# Mutating a minibinder against a RatA family toxin

The target is a type II toxin-antitoxin system RatA family toxin from a Gammaproteobacteria bacterium.

Target sequence: MRPFSSPGMTYSHTSIVDLSCEEMFHIVNDVESYPEFISFCNAGRLDQMHADGYTASIEFNLGKFSKHITTRNFVSPYSSVSMRLVSGPFKRMNGTWTFSELGEKKCQVNLEVEYEFSNRATALALGPFTKTLPKVMLESFKSEAKRRCRNQQLANRS

Starting minibinder: DDGDEDVIAVLAQILDILDSAMEILKEELKRGDDDDPDDLREAYAIVESMYRDFSSLYRRRRRRAQ

The predicted pose of the binder on its target:
């Protein structure tokens, strides 16, 4: 007897970075630049600005197949970004970036994601793979942050 | 160098995960139960395509590390 529904999943990853929370917050919210540094992302678009955040859409690849996710993001500068699913391949999804200052140019960054797949086939196919996504996402943002910092240092020396 | 070995290990883990997903989906398709077989076939096609991409990347990274 097969189960009728996929259980909800919660996964999180915490890392400490040698950047300010302001710097990390801006990179996380720079959705239109995501295709430049997130390898499975094809496009990022700001759909609408709101008083307390924005709505954004991301196109991403699973092999040669393209999928879209749209989230309503609530921001608290420079401490958090809370994401709520508007549309995508999930029955539901919530995400929260949290930034905690640890000192000068040192930030503790956490990404927590809670989600439920829209159908059993998707859960069987992608469930184990999506457990790695918070870590992969955070590492991608950390790498981009270092690249931007290096480029700024080179520009300042010229 | 050390960064290449870490990436190679992660890619191997991803390939194992995707291979296991394909086997599970094949088993579900053989059962022919209440699930929509089109959903299962689509999921299988996606995982298979991902496997090919990560296999290619894995082989390129191993060649670099040698």
């Amino acid at each position: 007897m097969r189960p009728f529904s996929s259980p909800g999943m919660t996964y999180s990853h915490t890392s400490i970075v040698d950047l300010s929370c302001e710097e990390m917050f801006h990179i996380v919210n720079d959705v239109e630049s995501y295709p430049e540094f997130i390898s499975f992302c094809n496009a990022g678009r700001l759909d609408q600005m709101h008083a307390d955040g924005y709505t954004a859409s991301i196109e991403f690849n699973l092999g040669k197949f393209s999928k879209h996710i749209t989230t309503r993001n609530f921001v608290s500068p420079y401490s958090s970004v809370s994401m709520r699913l508007v549309s995508g391949p999930f029955k539901r999804m919530n995400g929260t970036w949290t930034f905690s200052e640890l000192g000068e140019k040192k930030c503790q960054v956490n990404l927590e994601v809670e989600y439920e797949f829209s159908n059993r086939a998707t859960a069987l196919a992608l469930g184990p793979f999506t457990k790695t996504l918070p870590k992969v996402m955070l590492e991608s943002f950390k790498s981009e942050a270092k690249r931007r910092c290096r480029n700024q240092q080179l520009a300042n020396r010229s | 160098d050390d960064g290449d070995e870490d990436v190679i290990a992660v890619l191997a883990q991803i390939l194992d995960i995707l291979d296991s997903a394909m086997e599970i989906l094949k088993e579900e398709l053989k059962r022919g139960d209440d699930d929509d077989p089109d959903d299962l076939r689509e999921a299988y096609a996606i995982v298979e395509s991902m496997y090919r991409d990560f296999s290619s990347l894995y082989r390129r990274r191993r060649r670099r590390a040698q």

All structures and binding effects here are computed predictions that still await testing at the bench.

## V7->M and D53->F

Together, V7->M and D53->F likely made the binder tighter than the starting design. In the binder's first helix, V7 had no consistent partner, whereas M7 reached the target's E139. In the second helix, D53 had rested against target G63, and F53 lay against target F40 and N61 instead.

An aromatic ring plausibly suits the neighborhood of F40 better than a carboxylate does, though neither mutation was tested alone. This mutant became the working design.

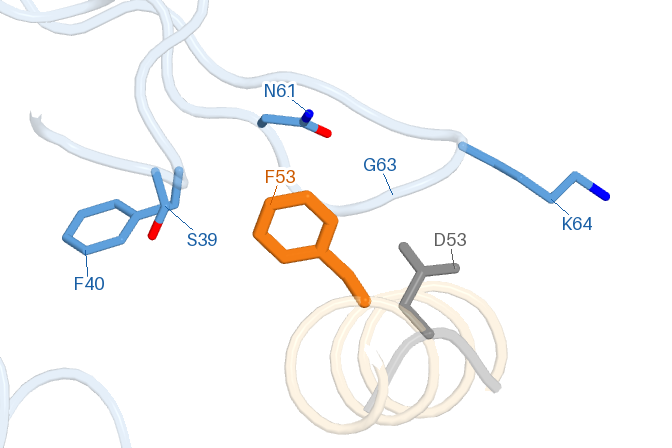
D53->F near target F40, N61 and G63, with the old side chain in gray, the new one in orange and target residues in blue. Dashes in these pictures mark polar contacts in a single prediction; the discussion ignores those that don't recur across predictions.

## E28->Y

With E28->Y, predicted affinity fell below that of the working design. E28, in the first helix, had formed a salt bridge with target R120 and touched L124. The uncharged tyrosine kept no lasting hold on the target. Binder D39 paired with R120 instead, but apparently could not make up the loss, so E28 stayed.

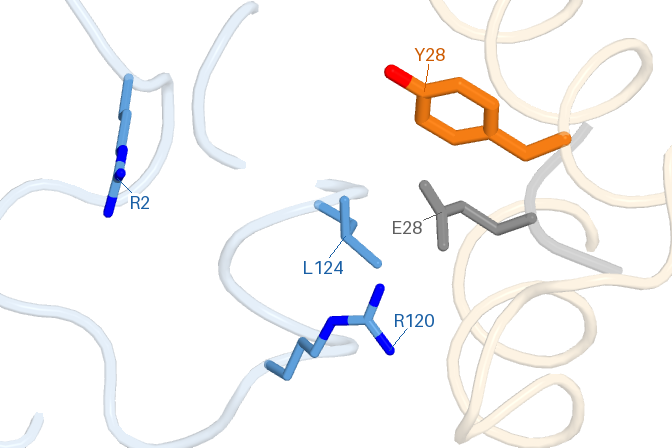
E28->Y beside target R120 and L124.

## D6->V

Bearing D6->V, the binder was predicted to bind about as strongly as the working design. Near the start of the first helix, D6 had sat in mixed company, forming a salt bridge with target K142 while lying close to the like-charged E139. Valine simply rested against E139. Removing an attraction and a repulsion together may have been an even trade, and the mutation was not kept.

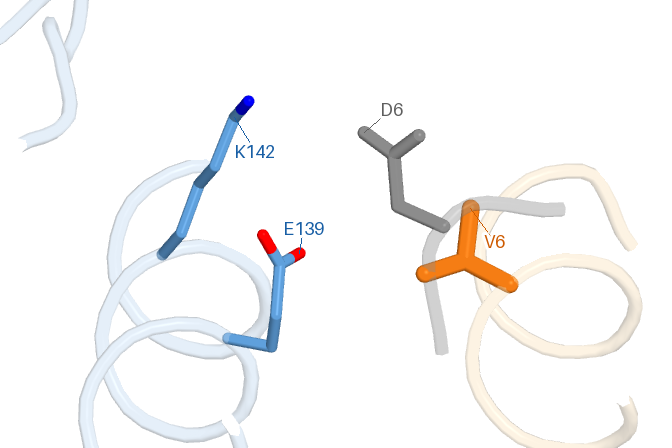
D6->V beside target E139 and K142.

## E5->R, M50->Q and L57->E

Combining E5->R, M50->Q and L57->E lowered predicted affinity. In the working design, E5 of the first helix had no regular target contact. In the second helix, M50 nestled among target L62, L126 and F129, and L57 touched S39.

The mutant could not be placed on the target with confidence, so there were no reliable new contacts to read and no way to single out a cause. The set was dropped.

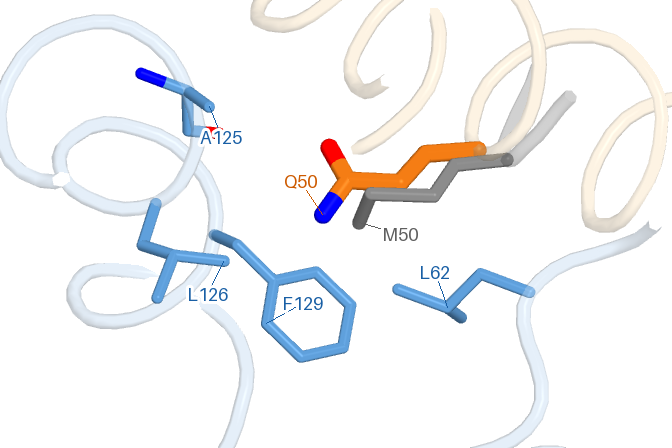
M50->Q with target L62, A125, L126 and F129.

## M50->V

The binder with M50->V was predicted to underperform the working design. Valine still touched target L62 and F129 but no longer reached L126, which binder I46 picked up. Binder V10 also lost contact with target K135.

Valine is short, branched and has no polar tip, so it may have given up methionine's reach while offering nothing in return. M50 remained.

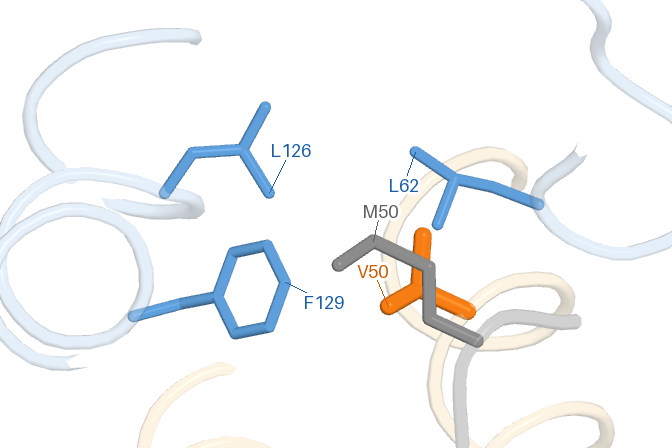
M50->V among target L62, L126 and F129.

## D6->R, I14->L, A45->D and M50->Q

D6->R, I14->L, A45->D and M50->Q together likely left the binder neither tighter nor looser. In the first helix, R6 formed a salt bridge with target E139, but now faced like charges at K142 and K146. L14 kept isoleucine's contact with target F129 and exchanged V136 for T132.

In the second helix, D45 only grazed target F65, where alanine had sat snugly. Q50 kept target L62, gave up L126 and F129, and hydrogen-bonded to the backbone of A125. Gains and losses may have cancelled, and the working design was unchanged.

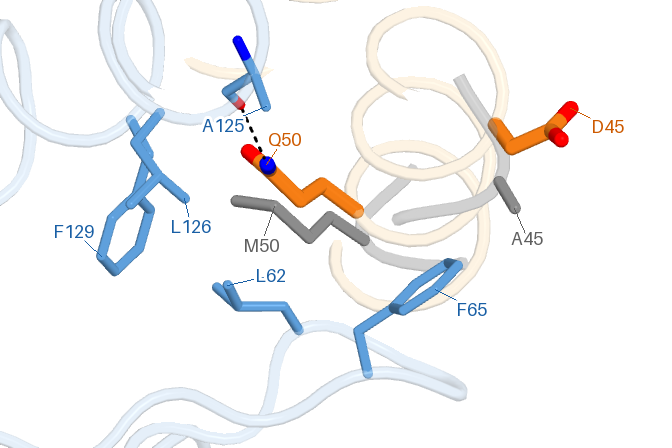
M50->Q and A45->D with target L62, F65, A125, L126 and F129.

## I14->E

Predicted affinity diminished with I14->E. Isoleucine had lain against the target's hydrophobic F129 and V136. Glutamate lost both and made a hydrogen bond to T132. A carboxylate is costly to pull out of water, and that bond probably did not repay the cost or the lost nonpolar contact. The mutation was discarded.

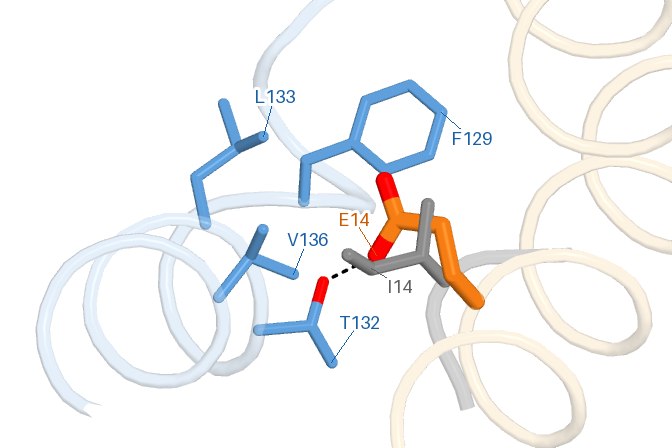
I14->E near target F129, T132 and V136.

## D2->L and I14->M

Carrying D2->L and I14->M, the binder was expected to hold the target less strongly. At the tip of the first helix, D2 had only brushed target K146, while L2 leaned on R150. M14 kept target F129 and V136 and added T132.

These contacts do not explain the decline, and either mutation could have been responsible. Neither was kept.

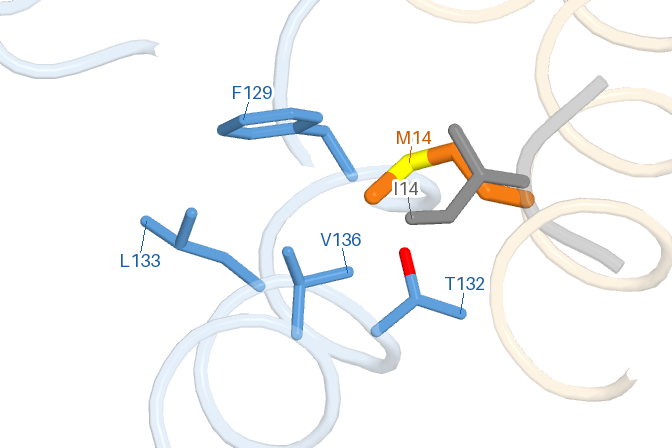
I14->M near target F129, T132 and V136.

## Q13->E, I14->L and I17->D

Here is what Q13->E, I14->L and I17->D did: they raised predicted affinity by a wide margin. All three sit in the first helix. Q13 had hydrogen-bonded to target K135, and E13 turned that link into a salt bridge. D17 retained isoleucine's contact with target P128 and added a salt bridge to K131. Between them, L14 moved from target F129 and V136 to P128 and T132, and binder L18 also met P128.

K131 and K135 lie a turn apart on a target helix, so two acids a turn apart on the binder are a natural match. That pairing is a plausible source of the gain, though no mutant separated it from the leucine. All three entered the working design.

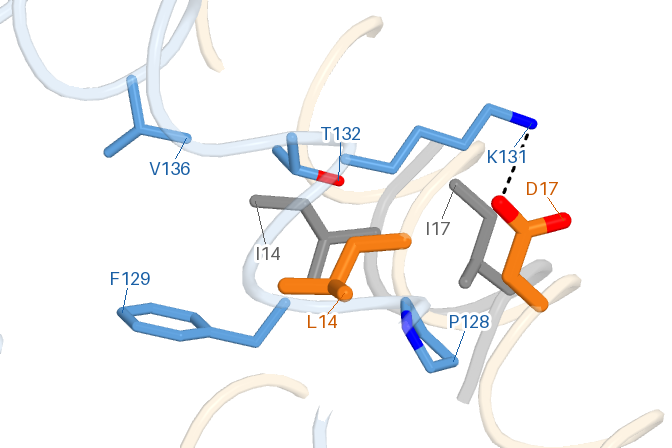
I14->L and I17->D along target P128, F129, K131, T132 and V136.

## M7->Q, A43->D, I46->W and S49->F

The binder with M7->Q, A43->D, I46->W and S49->F fell far short of the working design in predicted binding. It also adopted a different pose. Q7 lost methionine's contact with target E139. In the second helix, A43 had touched target A121, whereas D43 hydrogen-bonded to T122. W46 left target F65 and A125 for K67 and P89.

S49 had hydrogen-bonded to the backbone of target L62 and K64. Phenylalanine's side chain cannot do that, and F49 instead lay against target F60, L62, F65 and K67. The two bulky rings may have been too much for the original fit, but the blame could not be divided. The mutant was set aside.

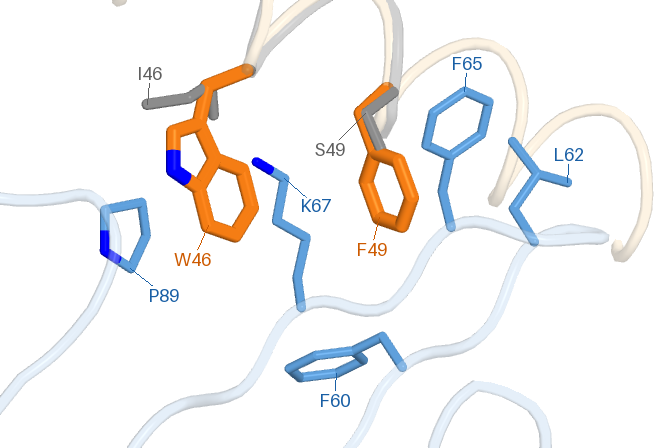
S49->F and I46->W with target F60, L62, F65, K67 and P89, with the old binder laid onto the new pose.

## A43->V and I46->T

A43->V with I46->T likely made a looser binder. V43 gave up alanine's contact with target A121 and hardly reached T122. T46 only skimmed target L62 and F65, where isoleucine had sat against F65 and A125.

The pose shifted, and in the other helix binder D17 lost its salt bridge to target K131, while L14 and L18 came away from P128. A poorer local fit seems to have unsettled distant contacts. Both mutations were dropped.

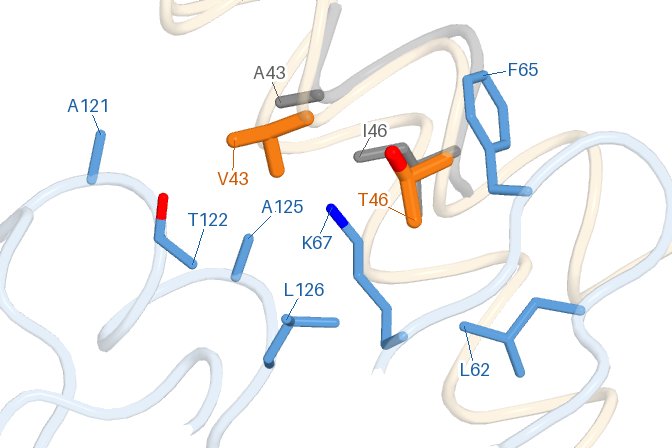
I46->T and A43->V near target L62, F65, A121, T122 and A125.

## M50->Q

On its own, M50->Q improved predicted affinity over the working design. By this stage, M50 touched target L62 and F129 but no longer L126. Glutamine kept L62, let go of F129 and hydrogen-bonded to the backbone of target A125. Elsewhere, binder M7 lost contact with target E139.

Glutamine has roughly methionine's length with a polar tip, so it could plausibly anchor itself where valine could not. It had earlier appeared in one losing and one neutral combination, where its companions or the older background may have hidden its value. Q50 was carried forward.

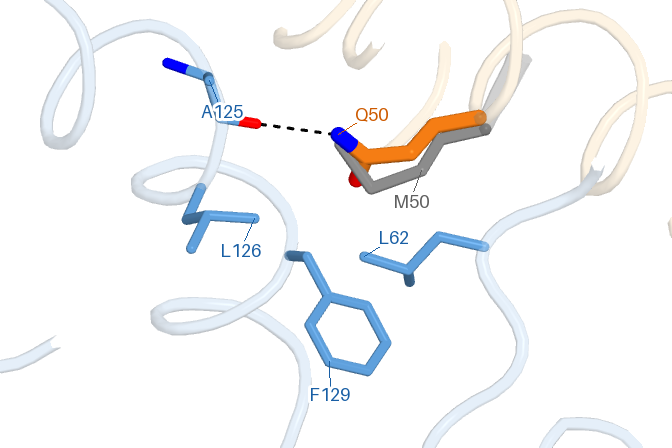
M50->Q beside target L62, A125, L126 and F129.

## D35->G, S49->A, F53->L and L57->F

Bearing D35->G, S49->A, F53->L and L57->F, the binder was predicted to bind far less strongly. D35, in the loop between the helices, had made only glancing contact with target M1. S49 had bonded to the backbone of target L62 and K64, F53 had covered F40, N61 and G63, and L57 had touched S39.

No trustworthy pose emerged for the mutant. Losing the serine hydroxyl and the ring at 53 are reasonable suspects, but neither was isolated. The working design stood.

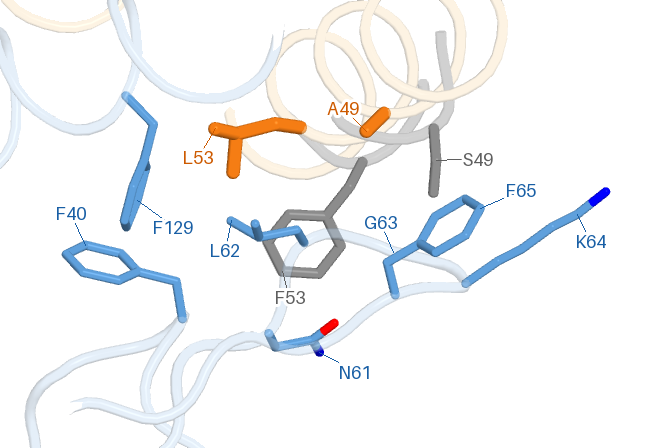
F53->L and S49->A near target F40, N61, L62, G63, K64 and F65, with the mutant laid onto the earlier design's pose.

## D6->R, V10->I, A45->D and I46->E

D6->R, V10->I, A45->D and I46->E together raised predicted affinity. R6 replaced aspartate's repulsion from target E139 with a salt bridge, although it sat near the positive K142 and K146. I10 touched target K135, as valine had, and D45 maintained alanine's contact with target F65.

E46 lost isoleucine's contact with target A125 but stayed against F65 and formed a salt bridge with K67 on a target strand. Glutamate can lay its methylene groups against a ring while its tip reaches a lysine, which may suit this spot. The credit belonged to the set, and all four joined the working design.

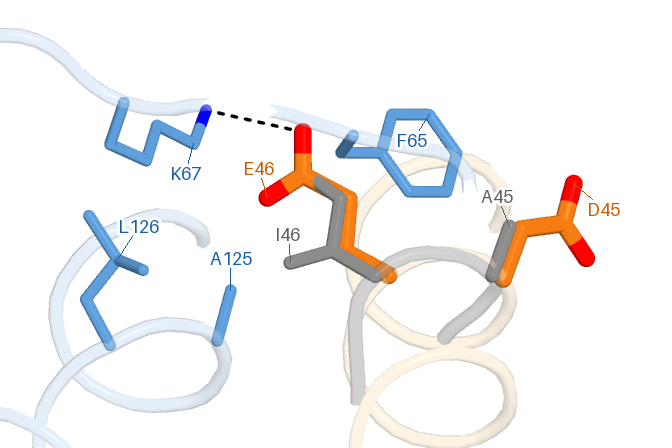
I46->E and A45->D near target F65, K67, A125 and L126.

## L57->E

The binder with L57->E roughly matched the working design in predicted affinity. Leucine had touched target S39, and glutamate touched F40 instead. Binder L11 also reached F40, while binder S49 lost its bond to the backbone of target L62. Position 57 seemed tolerant of a charge, suggesting that this mutation alone did not explain the earlier loss alongside E5->R and M50->Q. L57 was retained.

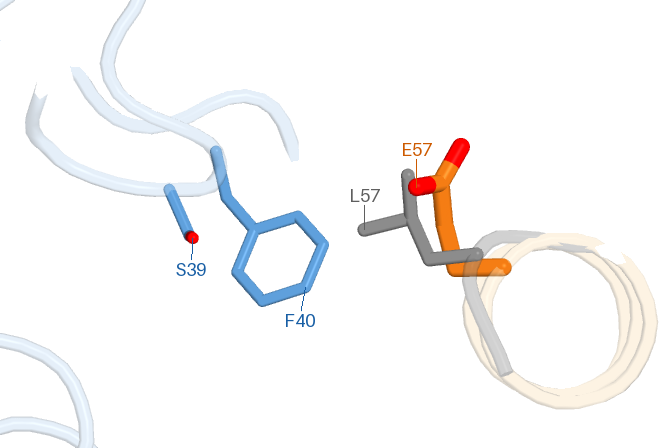
L57->E beside target S39 and F40.

## I24->M

I24->M likely made the binder neither tighter nor looser. Both side chains, in the first helix, rested against target L124, and binder I10 gained a contact with target E139. One medium-sized hydrophobic residue apparently served as well as the other, and I24 stayed.

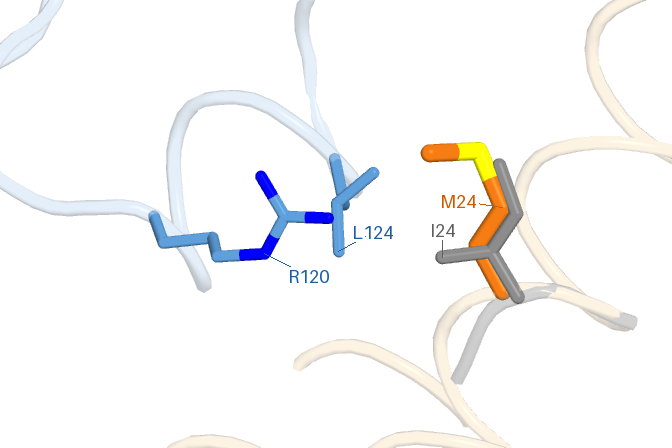
I24->M near target R120 and L124.

## What this target wants from a binder

The best design was the one completed by D6->R, V10->I, A45->D and I46->E, which also carried V7->M, Q13->E, I14->L, I17->D, M50->Q and D53->F. It was predicted to bind far better than the start, with a confidently modelled interface.

Final minibinder: DDGDERMIAILAELLDDLDSAMEILKEELKRGDDDDPDDLREAYDEVESQYRFFSSLYRRRRRRAQ

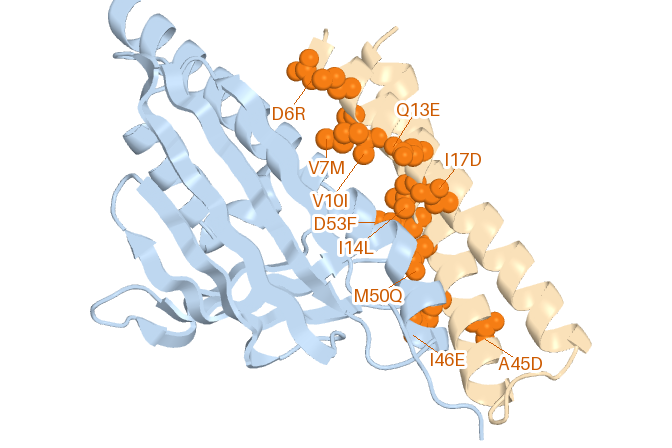
The whole final complex, with the target in pale blue, the binder in pale orange and side chains that differ from the start as orange spheres.

Along the binder's first helix, the predictions favor acids facing the target's basic residues: E13 for K135, D17 for K131 and E28 for R120. Between them, they favor nonpolar side chains, with binder L14 and L18 on target P128 and isoleucine or methionine at 24 on target L124. Position 6 faces mixed charges and appears more forgiving.

Along the second helix, they favor a small residue at 43 against target A121, glutamate at 46 reaching target K67, and an aromatic ring at 53 against target F40. Binder S49 and Q50 supply hydrogen bonds to the target's backbone, at L62 and K64 and at A125 respectively. Many of these preferences came from combined mutations, and the case for Q50 is the most direct.

The predictions argue against glutamate at 14, tyrosine in place of the acid at 28, and valine at 50. With less certainty about the individual culprits, they also discourage enlarging 43, putting bulky rings at 46 and 49, and stripping away the serine at 49 together with the ring at 53.